The target was an IGFBP N-terminal domain-containing protein from bacteria, and the sequence used may represent a single domain of it. Its binding site consisted mostly of loops together with a short helical stretch, and presented both hydrophobic and polar side chains. The binder was a nanobody of 116 residues, numbered sequentially along the chain. All structures and binding effects described here were predicted by computation, and none was measured.

Target sequence: MICTTVREGQDCVFMTAQGCSYNEGSCLPIIDECKGCQRCAEFASGVYCTAAPDPSLKWKNGNCNMATHIKTATETQKQKLNPIKASKRR

Starting nanobody sequence: QVQLQESGGGLVQAGGSLRLSCVASGRISSDDLMVWFRQAPGKERKFVAAIVDDGTRYAESVKGRFTISRDNAKNTVHLQMNSLKPEDTAVYYCHSYNEYYLEHYWGKGTQVTVSS

In the starting model, the binder's framework residues Phe37 and Phe47 lay against the target's Phe14. CDR1 reached the target's Pro53, Lys58 and Asn65, CDR2 met the stretch from Leu57 to Asn61, and CDR3 touched Val13, Ala51, Asn65, Met66 and Arg89. Each round made one swap in the binder and compared the result with the working design, the best obtained up to that point.

## Round 1: Tyr58Phe

Our model suggested that Tyr58Phe, in CDR2, did not affect recognition of the target. Tyrosine had only grazed the target's Asn23, and phenylalanine did the same, so the hydroxyl appeared dispensable. Elsewhere, the binder's Glu99 gained a salt bridge with the target's Lys58, without evident benefit. The swap was not kept.

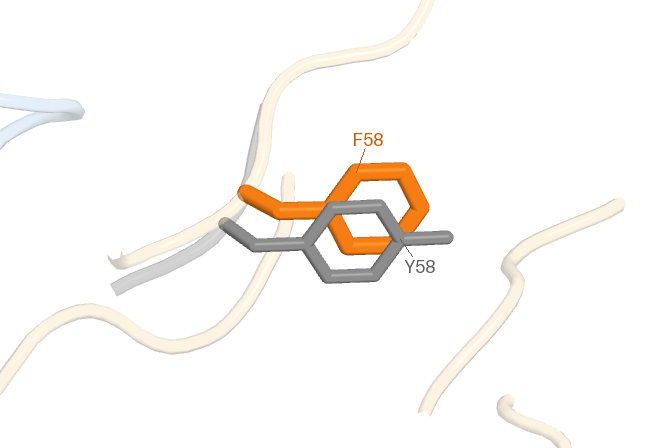
Tyr58Phe, with the old side chain in gray and the new one in orange; target residues, blue in these close-ups, are too distant to appear here. In every panel, a dashed line is a polar contact in that particular model; some don't hold up in repeat predictions, and the text doesn't count them.

## Round 2: Leu102Gly

The predicted effect of Leu102Gly, in CDR3, was probably neutral. Leucine had made marginal contact with the target's Arg39, and glycine made no stable contact. Since the whole side chain could be removed, it seemed to contribute little in this pose. The working design retained leucine.

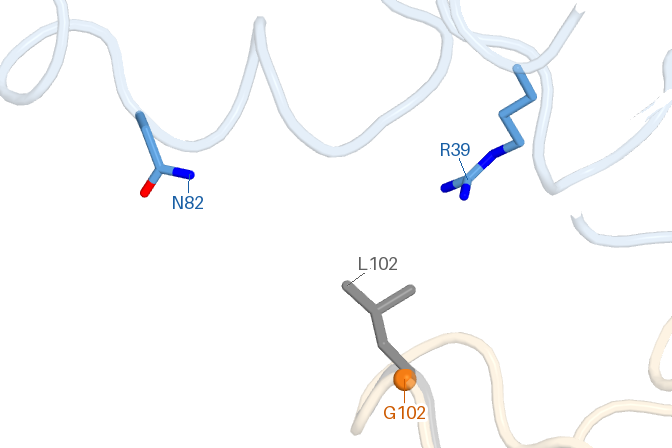
Leu102Gly, shown with the target's Arg39 and Asn82.

## Round 3: Tyr101Glu

The Tyr101Glu variant kept its predicted affinity. Neither residue at this CDR3 position engaged the target steadily, which may explain why an acid could replace an aromatic ring. The binder's Tyr97 lost its packing against the target's Met66, and Glu99 its hydrogen bond to the target's Asn65, at no apparent cost. The swap was set aside.

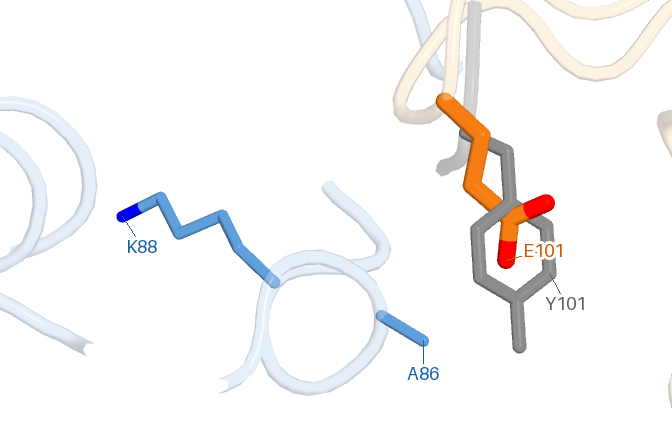
Tyr101Glu, shown with the target's Ala86 and Lys88.

## Round 4: Arg57Thr

With Arg57Thr, in CDR2, the modelled association with the target seemed to deteriorate. Arginine had formed a salt bridge with the target's Asp54 and lain against its Leu57. Threonine is short and uncharged, and probably could supply neither interaction, although the variant gave no reliable pose in which to check this. Arginine was retained.

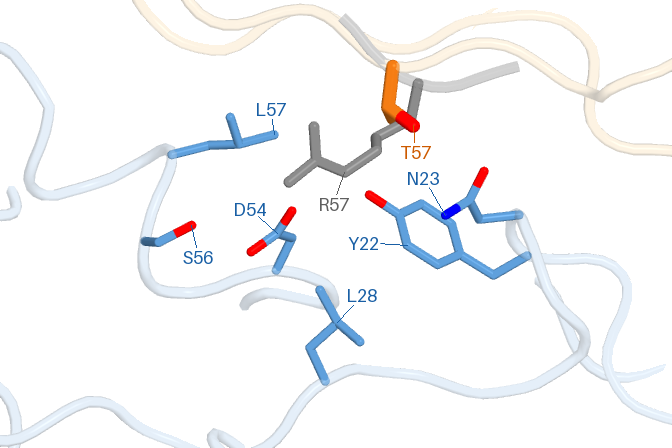
Arg57Thr, shown with target residues including Asp54, Ser56 and Leu57.

## Round 5: Tyr58Trp

For Tyr58Trp, the prediction was no difference in binding. The larger ring lost even the faint contact with the target's Asn23, while the salt bridge between the binder's Glu99 and the target's Lys58 appeared again. Three aromatic residues had now performed alike, suggesting that this position lay outside the main interface. Tyrosine stayed.

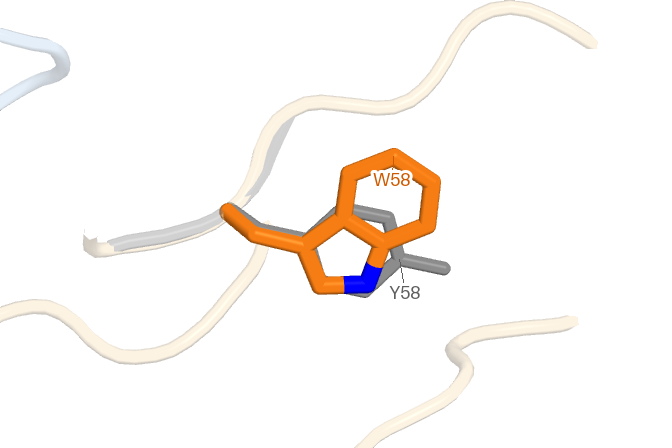
Tyr58Trp, with the old binder laid onto the new pose and no target residue near enough to be drawn.

## Round 6: Ala59Tyr

Changing Ala59 to tyrosine, in CDR2, left the binder's predicted hold neither tighter nor looser. Alanine had no lasting contact with the target, and tyrosine merely brushed the target's Ser21. There was evidently room for a ring but little for it to pack against, and the swap was not adopted.

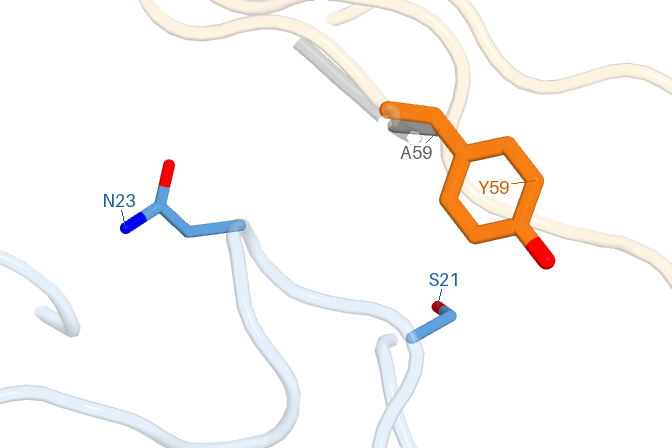
Ala59Tyr, shown with the target's Ser21 and Asn23.

## Round 7: Thr56Leu

Our model suggested that Thr56Leu, in CDR2, enhanced recognition of the target. Leucine is a more hydrophobic neighbour for the target's Leu57, but it touched that residue only lightly, as threonine had, so the local contact did not explain the gain.

The pose shifted, however. The binder's Phe37 moved from the target's Val13 to Ser21, Glu44 moved from the target's Thr16 to Gln18, and Val35 left the target's Phe14. The binder's Asp54 also came to pack against the target's Asn61. The benefit may have arisen from this reseating, and the variant became the working design.

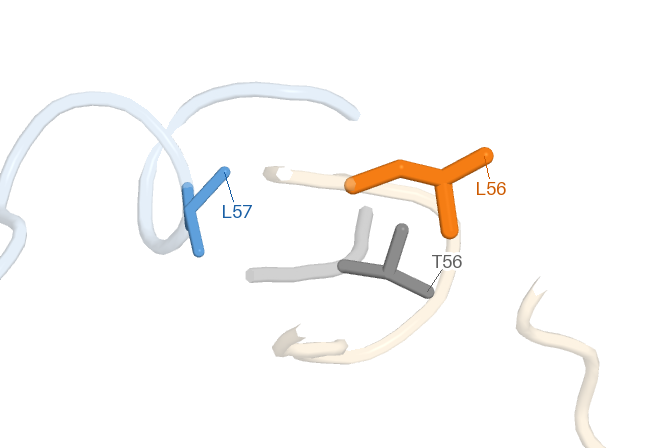
Thr56Leu, shown with the target's Leu57.

## Round 8: Asp53Phe

Asp53Phe, in CDR2, was predicted to be a probable impairment. Aspartate had both packed against the target's Asn61 and hydrogen-bonded to it, whereas phenylalanine could only pack. The binder's neighbouring Asp54 lost its own hydrogen bond to that residue, and the pose shifted, undoing several framework changes from the previous round. The target's amide apparently suited a small polar partner better than a ring. The swap was discarded.

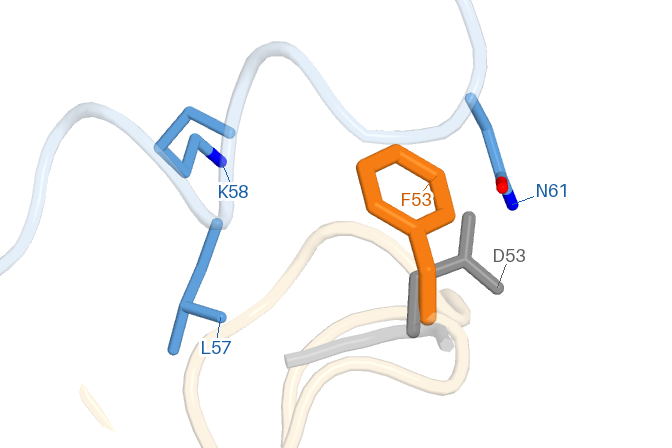
Asp53Phe, shown with the target's Leu57, Lys58 and Asn61.

## Round 9: Asp54Ser

The Asp54Ser variant lost a great deal of predicted affinity. In the working design, this CDR2 aspartate hydrogen-bonded to the target's Asn61 and packed against it. Serine is shorter and may have been unable to fill the same space or support the same loop shape, but no dependable pose was obtained. The binder kept its aspartate.

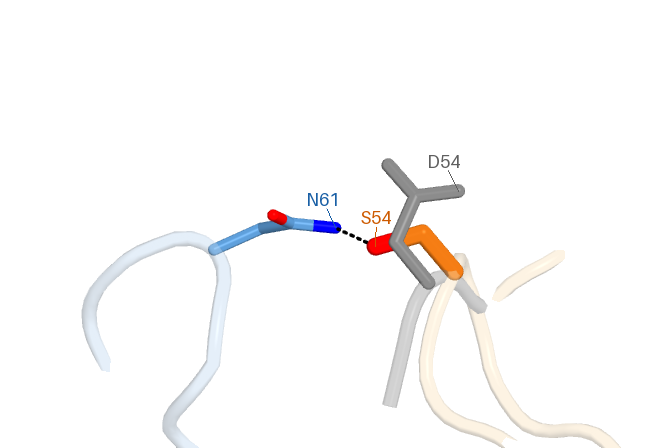
Asp54Ser, shown with the target's Asn61.

## Round 10: Gly55Tyr

With Gly55Tyr, the computed association seemed to deteriorate sharply. This CDR2 glycine had sat just within reach of the target's Leu57 and Lys60, and the variant could not be placed with confidence. A bulky ring may have crowded the target, or the loop may have needed backbone angles that glycine adopts most easily. The swap was rejected.

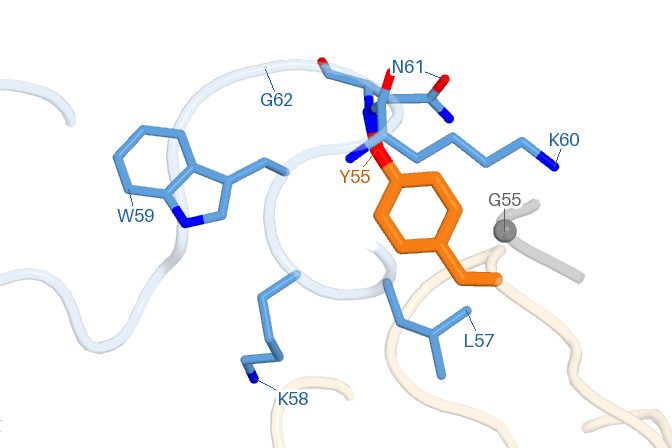
Gly55Tyr, shown with the target's stretch from Leu57 to Gly62.

## Round 11: Arg57Phe

For Arg57Phe, the prediction was much worse binding. In the working design, arginine lay against the target's Asn23, Leu28, Asp54 and Leu57, forming a salt bridge with that aspartate and a hydrogen bond to the target's Ser56. Phenylalanine offered hydrophobic surface but neither polar interaction, and yielded no reliable pose. Bulk alone appeared insufficient, and arginine remained.

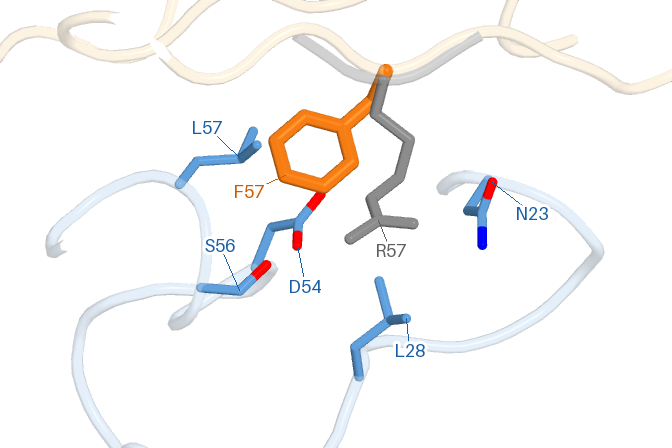
Arg57Phe laid onto the earlier design's pose, with the target's Asn23, Leu28, Asp54, Ser56 and Leu57.

## Round 12: Glu99Ile

Changing Glu99 to isoleucine, in CDR3, made the predicted hold far looser. Glutamate had formed a salt bridge with the target's Lys58, hydrogen-bonded to its Asn65 and rested against its Met66. Isoleucine might suit the methionine but cannot satisfy either polar partner, a plausible reason why no convincing pose emerged. The swap was dropped.

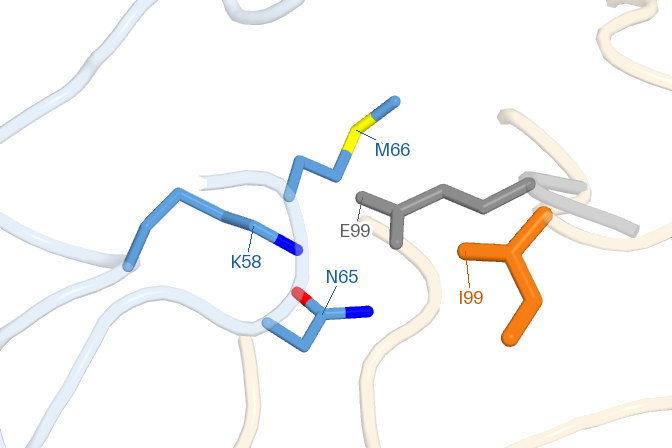
Glu99Ile laid onto the earlier design's pose, with the target's Lys58, Asn65 and Met66.

## Round 13: Asp54Asn

Our model suggested that Asp54Asn left recognition of the target essentially unchanged. Asparagine only grazed the target's Asn61, where aspartate had packed and hydrogen-bonded. Neither the charge nor that bond therefore seemed essential. Set beside the serine result, this pointed to the size and shape shared by aspartate and asparagine. The working design was unchanged.

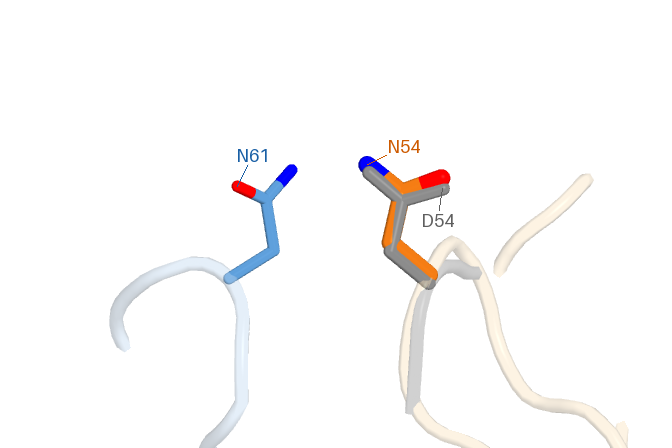
Asp54Asn, shown with the target's Asn61.

## Round 14: Arg57His

Arg57His was predicted to be a probable and severe impairment. Histidine can form hydrogen bonds, but it is shorter than arginine and mostly uncharged at neutral pH, so it was unlikely to replace the links to the target's Asp54 and Ser56. As with threonine and phenylalanine, the pose was unresolved. All three results were consistent with a need for both reach and positive charge, and arginine was kept.

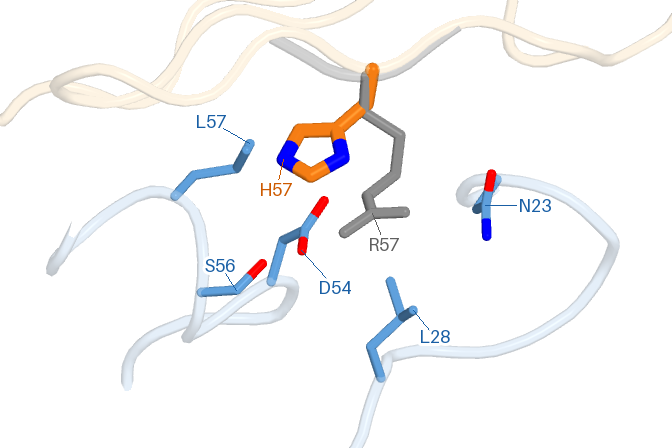
Arg57His laid onto the earlier design's pose, with the target's Asn23, Leu28, Asp54, Ser56 and Leu57.

## Round 15: Leu33Phe

The Leu33Phe variant gained greatly in predicted affinity. Leucine at this CDR1 position had packed only against the target's Pro53, while phenylalanine also reached its Ala52, Asp54 and Lys58. A flat ring is well suited to lying against proline and the aliphatic part of lysine, and it probably filled this patch more completely.

The pose shifted as well, bringing the binder's Tyr97 onto the target's Val13 and Phe14, and Glu60 onto the target's Glu24. The binder's Arg57 gave up some packing, and Glu99 lost its hydrogen bond to the target's Asn65. The variant, which also carried Thr56Leu, became the working design.

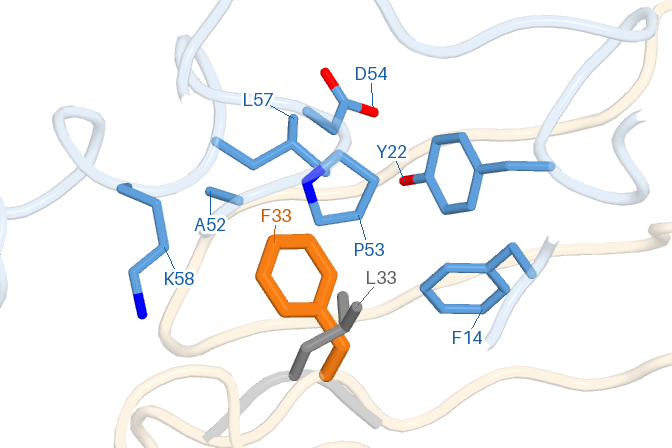
Leu33Phe, shown with target residues including Ala52, Pro53, Asp54 and Lys58.

## Round 16: His104Gly

With His104Gly, in CDR3, the modelled association seemed to improve. Histidine had packed against the target's Val13, which glycine hardly reached, so the gain did not appear to come from this contact. Removing the side chain may have let the loop settle differently, since the binder's Leu102 now packed against the target's Ala51. The binder's Asp53 and Glu60 lost their packing against the target's Asn61 and Glu24, respectively. The swap was carried forward.

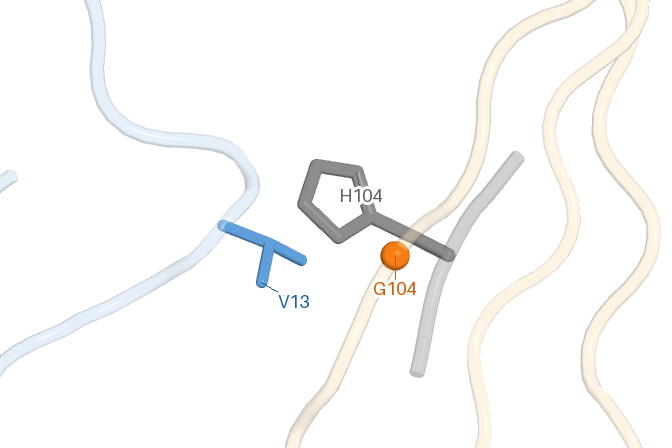
His104Gly, shown with the target's Val13.

## Round 17: Ala50Pro

For Ala50Pro, at the start of CDR2, the prediction was far worse binding. Alanine had made only slight contact with the target's Tyr22, too little to account for the result, and the variant had no trustworthy pose. Proline restricts the backbone and removes an amide hydrogen, so it may have distorted the strand leading into the loop. Alanine was retained.

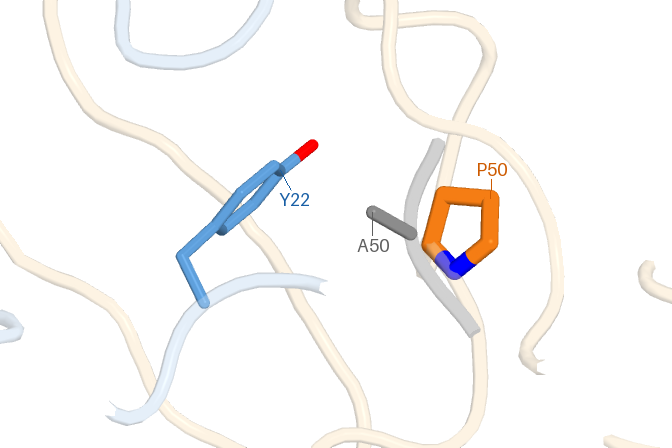
Ala50Pro laid onto the earlier design's pose, with the target's Tyr22.

## Round 18: Glu103Asp

Changing Glu103 to aspartate, in CDR3, loosened the predicted hold considerably. Glutamate had by now only brushed the target's Val13, and the shorter acid made no stable contact, a difference too small to explain the loss. The pose shifted, however, separating the binder's Phe37 from the target's Ser21, its Asp54 from packing against Asn61, and its Arg57 from Asn23. The framework regained some of its starting contacts, much as with Asp53Phe. The effect was probably indirect, and the swap was not kept.

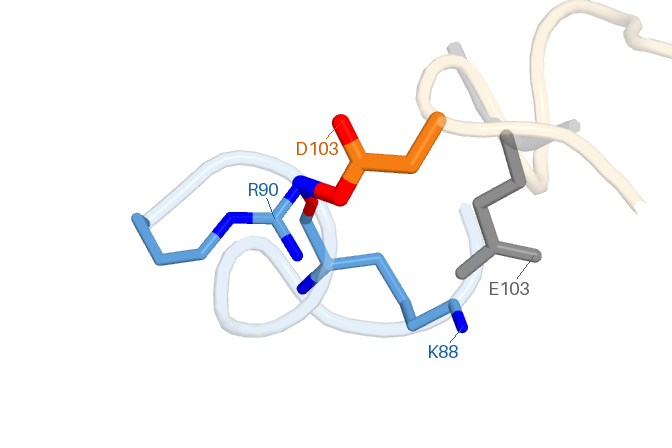
Glu103Asp, with the old binder laid onto the new pose and the target's Lys88 and Arg90 drawn.

## The resulting design and what the predictions favored

The best design overall combined Thr56Leu, Leu33Phe and His104Gly. It was predicted to bind far better than the starting nanobody, and its interface was modelled with confidence.

Final nanobody sequence: QVQLQESGGGLVQAGGSLRLSCVASGRISSDDFMVWFRQAPGKERKFVAAIVDDGLRYAESVKGRFTISRDNAKNTVHLQMNSLKPEDTAVYYCHSYNEYYLEGYWGKGTQVTVSS

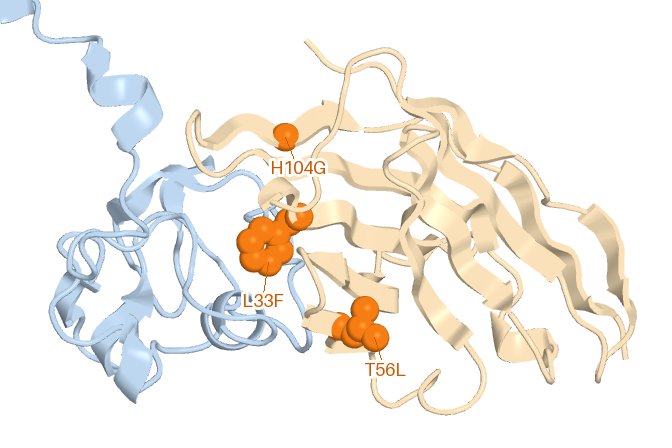
The final complex, with the target in pale blue, the binder in pale orange and the side chains that differ from the start as orange spheres.

The predictions favored an aromatic centre flanked by charged and polar residues. The binder's Phe33 covered the target's Ala52, Pro53, Asp54 and Lys58, while Tyr97 spanned the target's Val13, Phe14, Ala51 and Pro53 and hydrogen-bonded to the backbone of Ala51. The framework's Phe37 and Phe47 extended this surface over the target's Phe14 and Ser21 to Asn23, although these two positions and Tyr97 were never varied.

Around that centre, the models favored arginine at binder position 57, facing the target's Asp54 and Ser56, and glutamate at 99, facing the target's Lys58. Near the target's Asn61, they preferred aspartate to a ring at binder position 53 and accepted either aspartate or asparagine at 54. Leucine at 56, glutamate at 103 and glycine at 104 were also preferred, apparently for their effects on how the binder sat. The swaps tried at 58, 59, 101 and 102 made little difference.

The predictions argued against replacing the charged side chains at binder positions 57 and 99 with neutral ones, shortening those at 54 and 103, adding bulk at Gly55, or placing proline at 50.